The target is a Burkholderiales protein of the glyoxalase/bleomycin resistance protein/dioxygenase superfamily.

Target sequence: MQTKINWFEIPSNDFARATRFYETLFDTTLRIEGATADLMQMAIFTSPDGDTCGCITHSEHQKPSSNGTMVYLDAGASIDTVIQRITPAGGKVYVPKTQLPDDIGYMAHFVDTEGNLIGLHAMH

Starting nanobody, numbered sequentially along the chain: EVQLVESGGGLVQAGGSLRLSCAASGFNFMILMATWYRQAPGKEREWVAAIFHHGGTAYADSVKGRFTISRDNSKNTVYLQMNSLKPEDTAVYYCNVLALLKKRKVERYWGQGTQVTVSS

Structure prediction before any mutation:
Amino acid sequence: MQTKINWFEIPSNDFARATRFYETLFDTTLRIEGATADLMQMAIFTSPDGDTCGCITHSEHQKPSSNGTMVYLDAGASIDTVIQRITPAGGKVYVPKTQLPDDIGYMAHFVDTEGNLIGLHAMH
Amino acid sequence: EVQLVESGGGLVQAGGSLRLSCAASGFNFMILMATWYRQAPGKEREWVAAIFHHGGTAYADSVKGRFTISRDNSKNTVYLQMNSLKPEDTAVYYCNVLALLKKRKVERYWGQGTQVTVSS
């Protein structure tokens, strides 16, 4: 059996702000699921074919941090397109676009609106 | 597919207690969030309590301090402990589950409901 990521969660202090940030970065709409309109909420990253990989969450049990496990999100066709949206959306570029060895692609690090440190990866 | 079966309802006098269970069955799923709702005759369905898969909880103001939601991960079962019951708690109680399925699909399921009647 191979080890794979089944689900990841990005914590938020301000759920709506965090959701808007990631929707802006990836030019997409996240699927909102919650117990009520404003409590116990998840914003789920959903692909066009309906697959999911994780969410933005708001709870007392998980708090934003730059010291936790780092996930690298797929920036799609061009990492530059996503990077250019970070600052206008309210985040901060932490490590700028960096070419990886051979044909592994490019990466970057950013701090989201909540203070989480997140990676990006794309082949171009 | 996931199927939900609520149980533990019944008739109880005011001040009494009941424990509701929501047993989830199916293949290759994880409960992301479980929620109890209730609906009294002629009323809209209202939220009661919720629990995340990692244990975080929330409660409606009308039940806070009296009701406790919990889960047993080994049994895929969610519970609602209802203490200090009042006649206004009389309703059909519904379990709702947001499940992560095979192929990483996320789907929401409802149980059929269980009647709780609190006599004065």

All structures and binding effects here are predictions from computer-modelled interfaces, not measurements.

## Candidate 1: position 56

The binder receives aspartate in place of Gly56, a CDR2 residue that only grazes the target's Met40 and His61. This replacement is expected to help, and the candidate becomes the parent, the design on which further replacements are made. Asp56 hydrogen-bonds to target Ser59, His61 and the backbone of Glu60. Its carboxylate probably anchors a polar loop that glycine cannot reach.

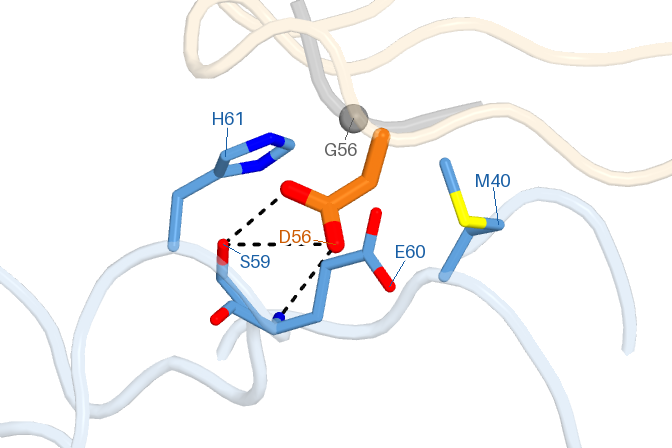
Aspartate (orange) in place of Gly56 (gray), with target Met40, Ser59, Glu60 and His61 in blue. Dashes in these pictures mark polar contacts in a single prediction; the text goes by what most predictions agree on, which may be fewer bonds.

## Candidate 2: position 98

In CDR3, glutamine goes in place of Leu98, which rests against target Glu33. The change is expected to hurt. Gln98 hardly reaches Glu33, suggesting that nonpolar packing against the glutamate's carbon chain matters more here than a polar partner.

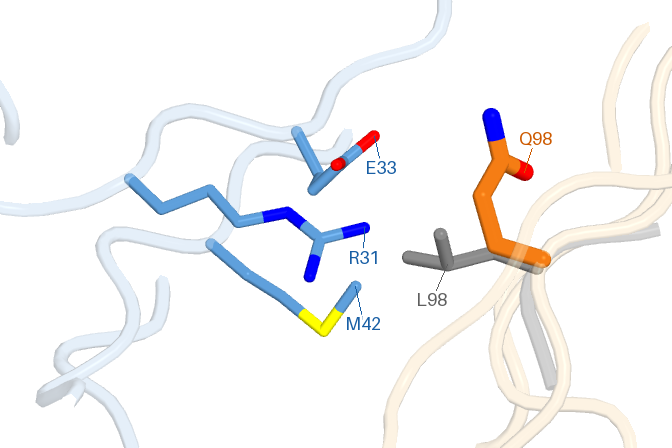
Glutamine in place of Leu98, near target Arg31, Glu33 and Met42.

## Candidate 3: positions 35 and 105

This candidate has leucine in place of Thr35 in CDR1 and glutamine in place of Lys105 in CDR3. Thr35 brushes target Ala35, while Lys105 meets target Gly50 and hydrogen-bonds to the Asp49 backbone. Little change is expected, so the parent stays. Leu35 packs against Ala35 but Gln105 loses the lysine's contacts, and the effects may cancel.

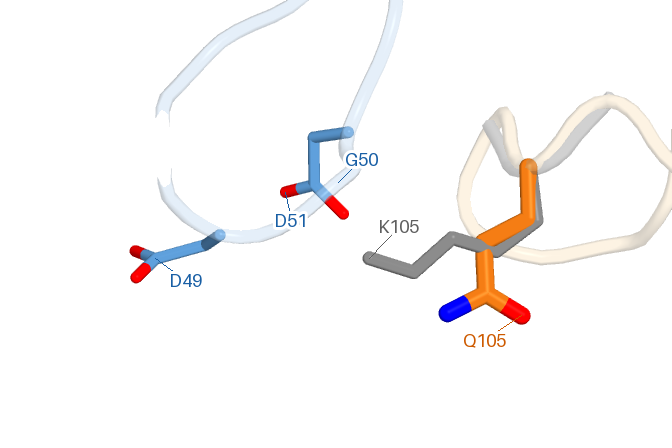
Glutamine in place of Lys105, beside target Asp49, Gly50 and Asp51.

## Candidate 4: position 104

Lysine stands in place of Arg104, a CDR3 residue whose backbone hydrogen-bonds to target Thr52. It is expected neither to help nor to hurt, and is not kept. Lys104 preserves those bonds, which probably explains the tolerance.

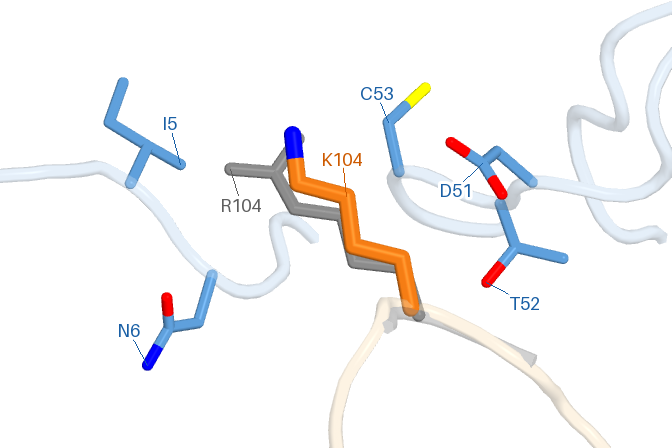
Lysine in place of Arg104, near target Asn6, Asp51 and Thr52.

## Candidate 5: position 58

CDR2 takes leucine in place of Ala58, which lies against target Met40. The replacement is expected to help, making this the new parent. Leu58 packs against target Leu39, a hydrophobic pairing that plausibly rewards the longer side chain. Elsewhere, binder Met33 gains contact with target Glu33 and Met42, and binder Thr35 hydrogen-bonds to the target's Ala35 backbone, although binder Trp47 loses some packing.

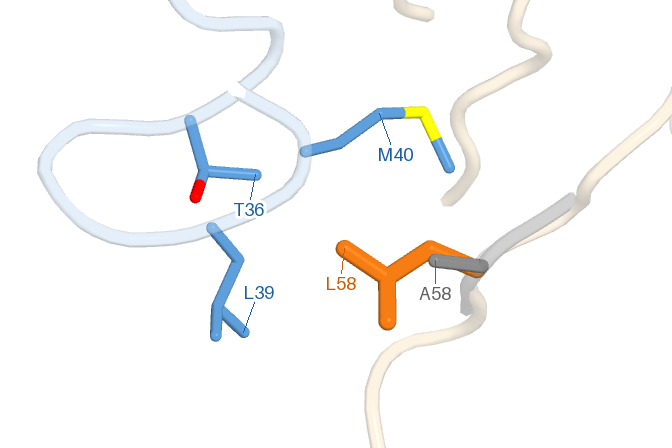
Leucine in place of Ala58, with target Thr36, Leu39 and Met40.

## Candidate 6: positions 58 and 98

Alanine goes in place of both Leu58 and Leu98, which touch target Leu39 and Glu33 respectively. Together they are expected to hurt greatly. Ala58 only skims the target, and Ala98 makes no lasting contact. Lost packing is the likely cause, though this candidate cannot apportion it between the sites.

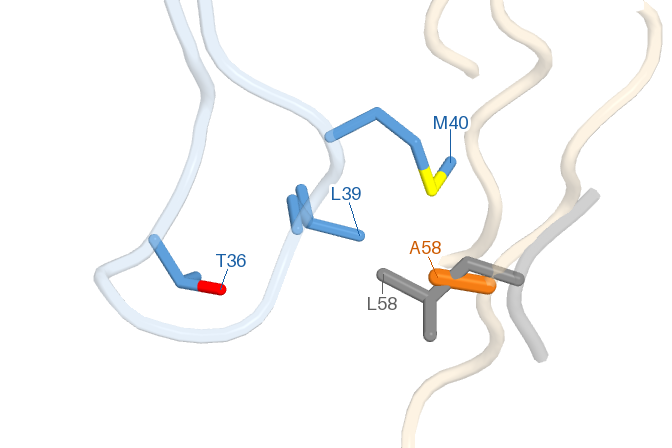
Alanine in place of Leu58, with target Thr36, Leu39 and Met40.

## Candidate 7: positions 33 and 52

Phenylalanine in place of Met33 in CDR1 comes with glutamine in place of Phe52 in CDR2. Met33 lies along target Glu33, Gly34, Ala35 and Met42, and Phe52 against target Met40, Met42 and Ser59. The pair is expected to help, and both pass into the parent.

Phe33 covers target Gly34, Ala35, Met40, Gln41 and Met42. Gln52 still touches Met40 and adds a hydrogen bond to the target's His58 backbone. The broad ring, the new bond or both could account for the gain.

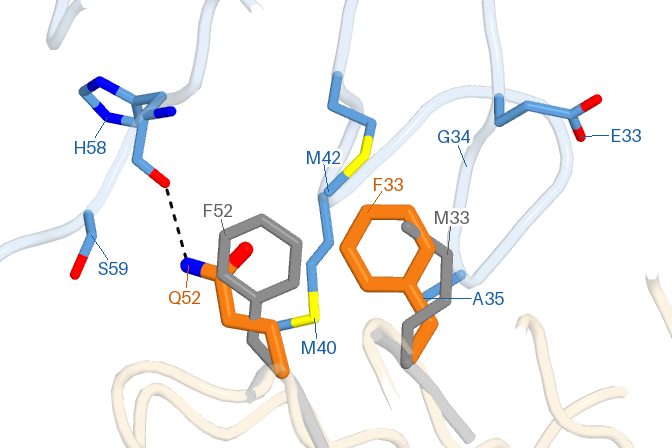
Phenylalanine in place of Met33 and glutamine in place of Phe52, with target Gly34, Ala35, Met40, Met42 and His58.

## Candidate 8: positions 28 and 104

Here aspartate is in place of Asn28, a CDR1 residue without a steady target partner, and lysine is in place of Arg104, which contacts target Asn6 and Thr52. Predicted binding stays level, and neither is kept. Asp28 remains out of contact. Lys104 holds the Thr52 bonds and adds one to the target's Ile5 backbone, with no evident benefit.

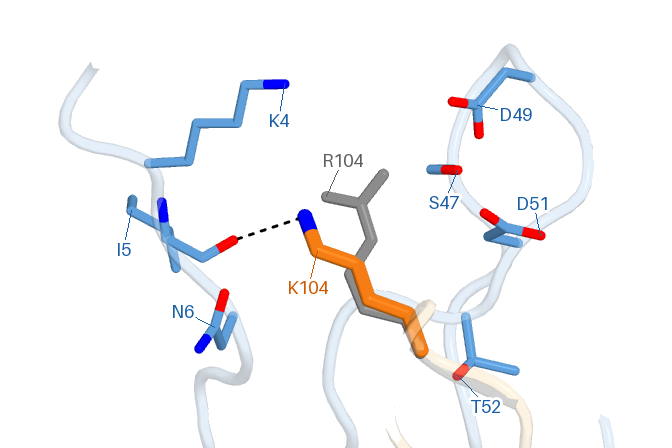
Lysine in place of Arg104, near target Ile5, Asn6 and Thr52.

## Candidate 9: position 98

Glycine goes in place of Leu98, the packing partner of target Glu33. This is expected to hurt badly. Gly98 has no stable contact, and binder Phe33 and Val106 also lose some of their packing. The leucine may therefore support the surrounding interface, and glycine may also loosen CDR3.

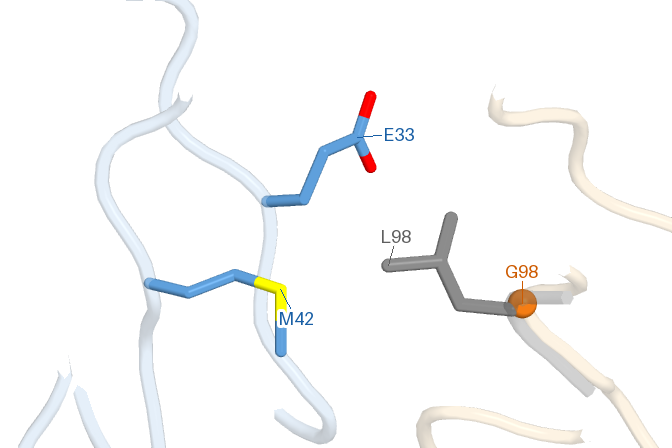
Glycine in place of Leu98, near target Glu33 and Met42.

## Candidate 10: position 51

CDR2 carries valine in place of Ile51, which scarcely meets target Met40. No real effect is expected, and the parent stands. Valine is equally peripheral, so this side chain probably contributes little to the interface.

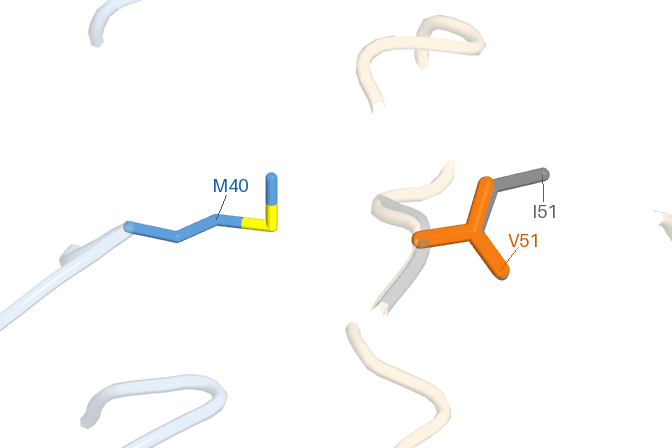
Valine in place of Ile51, near target Met40.

## Candidate 11: position 104

The current parent receives only lysine in place of Arg104, the neighbour of target Asn6 and Thr52. The prediction is essentially unchanged, so arginine stays. Lys104 keeps these contacts and bonds to the target's Ile5 backbone. Either long, basic side chain appears compatible with the main-chain pairing to Thr52.

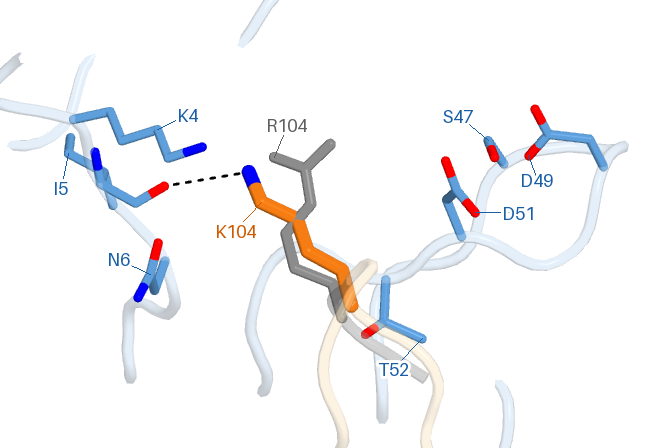
Lysine in place of Arg104, with target Ile5, Asn6 and Thr52.

## Candidate 12: positions 51 and 56

Phenylalanine in place of Ile51 accompanies serine in place of Asp56. Ile51 grazes target Met40, whereas Asp56 hydrogen-bonds to target Ser59 and the Glu60 backbone. The combination is expected to hurt. Phe51 remains marginal, and Ser56 makes neither bond. Losing those bonds is the likelier cause, although a cost from the bulky ring cannot be excluded.

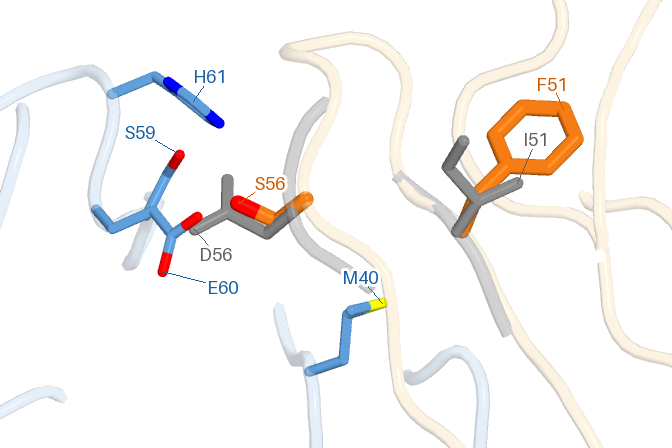
Serine in place of Asp56 and phenylalanine in place of Ile51, with target Met40, Ser59, Glu60 and His61.

## Candidate 13: position 33

Leucine sits in place of Phe33, whose ring spans target Gly34, Ala35 and Met40 through Met42. The expectation is that it hurts. Leu33 misses Gln41 and Met42, and binder Thr35 loses its hydrogen bond to the target. The branched side chain seems too short to bridge this surface.

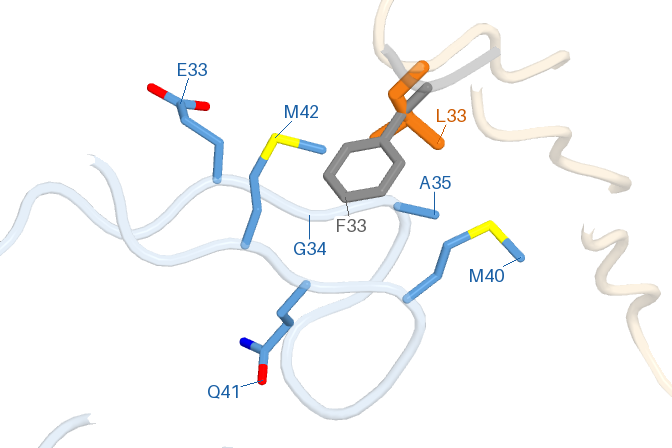
Leucine in place of Phe33, with target Gly34, Ala35, Met40, Gln41 and Met42.

## Candidate 14: positions 33 and 104

This candidate puts methionine in place of Phe33, on that same surface, and lysine in place of Arg104, beside target Thr52. It is expected to bind about as well as the parent, which is retained. Met33 gives up target Met40 and Gln41 but, unlike leucine, reaches Met42, which may be the contact that matters. Since Lys104 alone is neutral, methionine seems roughly equal to phenylalanine, hinting that Gln52 supplies much of candidate 7's gain.

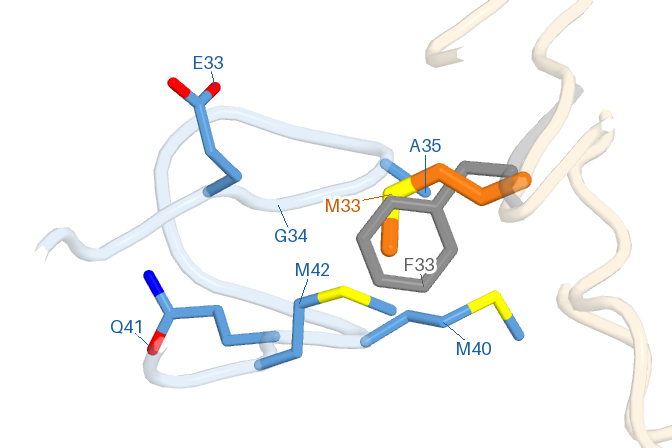
Methionine in place of Phe33, with target Gly34, Ala35, Met40 and Met42.

## Candidate 15: position 35

CDR1 takes aspartate in place of Thr35, which nestles against target Ala35 and hydrogen-bonds to its backbone. The replacement is expected to hurt severely. Asp35 loses both the bond and the close fit. A carboxylate cannot donate a hydrogen bond as threonine's hydroxyl can, and an unpaired charge is probably costly here.

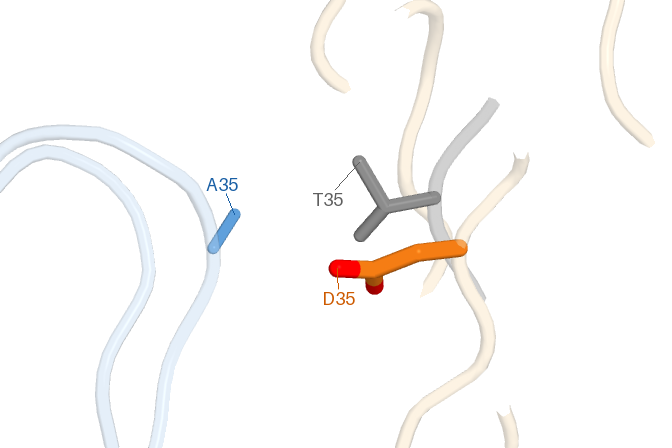
Aspartate in place of binder Thr35, beside target Ala35.

## Candidate 16: position 105

Tyrosine goes in place of Lys105, which forms a salt bridge with target Asp51. Neither help nor harm is expected, and lysine stays. Tyr105 lies against target Gly50 and Asp51 while binder Arg104 takes over the salt bridge, which may compensate.

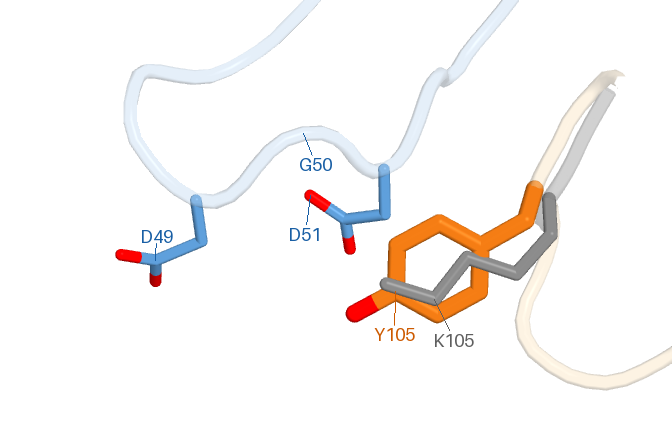
Tyrosine in place of Lys105, beside target Asp49, Gly50 and Asp51.

## Candidate 17: position 56

The binder has threonine in place of Asp56, the hydrogen-bond partner of target Ser59 and the Glu60 backbone. This change is expected to hurt. Thr56 leans on target Met40 instead, and a new bond from binder His54 to Ser59 does not make up the difference. As with serine, a short hydroxyl side chain seems a poor substitute for the carboxylate.

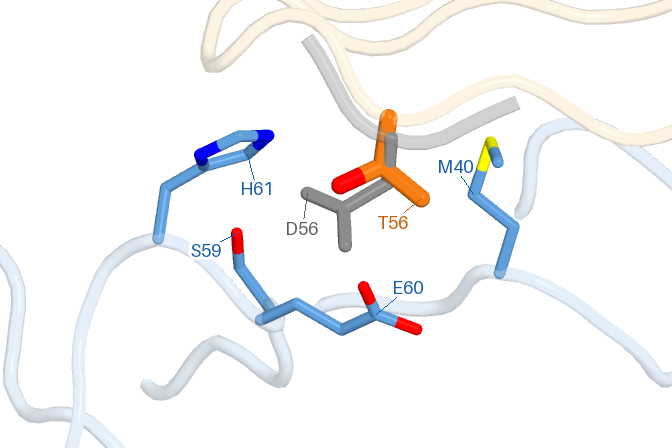
Threonine in place of Asp56, with target Met40, Ser59, Glu60 and His61.

## What this target wants

The best design is candidate 7, which carries Phe33, Gln52, Asp56 and Leu58. Its interface is modelled with confidence, and it is predicted to bind far better than the starting nanobody.

Final sequence: EVQLVESGGGLVQAGGSLRLSCAASGFNFMILFATWYRQAPGKEREWVAAIQHHGDTLYADSVKGRFTISRDNSKNTVYLQMNSLKPEDTAVYYCNVLALLKKRKVERYWGQGTQVTVSS

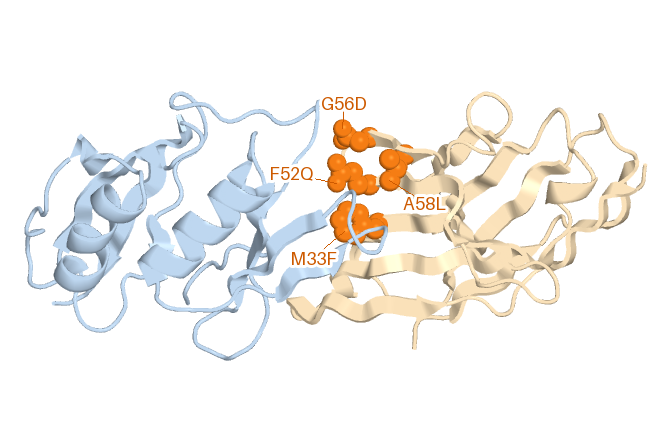
The final complex, with the target pale blue, the binder pale orange and side chains that differ from the start as orange spheres.

The predictions favor aspartate at binder position 56 to bond with the target's Ser59 and Glu60 loop, leucine at 58 against target Leu39, and leucine at 98 against target Glu33. Position 33 does best with a hydrophobic side chain that reaches target Met42, either phenylalanine or methionine. Threonine at 35 and, probably, glutamine at 52 supply useful hydrogen bonds to the target backbone.

Binder His53 and His54 at target Glu9, Leu100 and Val106 at target Trp7, and Arg108 at target Glu33 also form part of the modelled interface, though their importance is untested. Positions 28, 51, 104 and 105 accept some replacements without gain. The changes to avoid are a small or polar residue at 98, aspartate at 35, leucine at 33, and a small hydroxyl side chain at 56.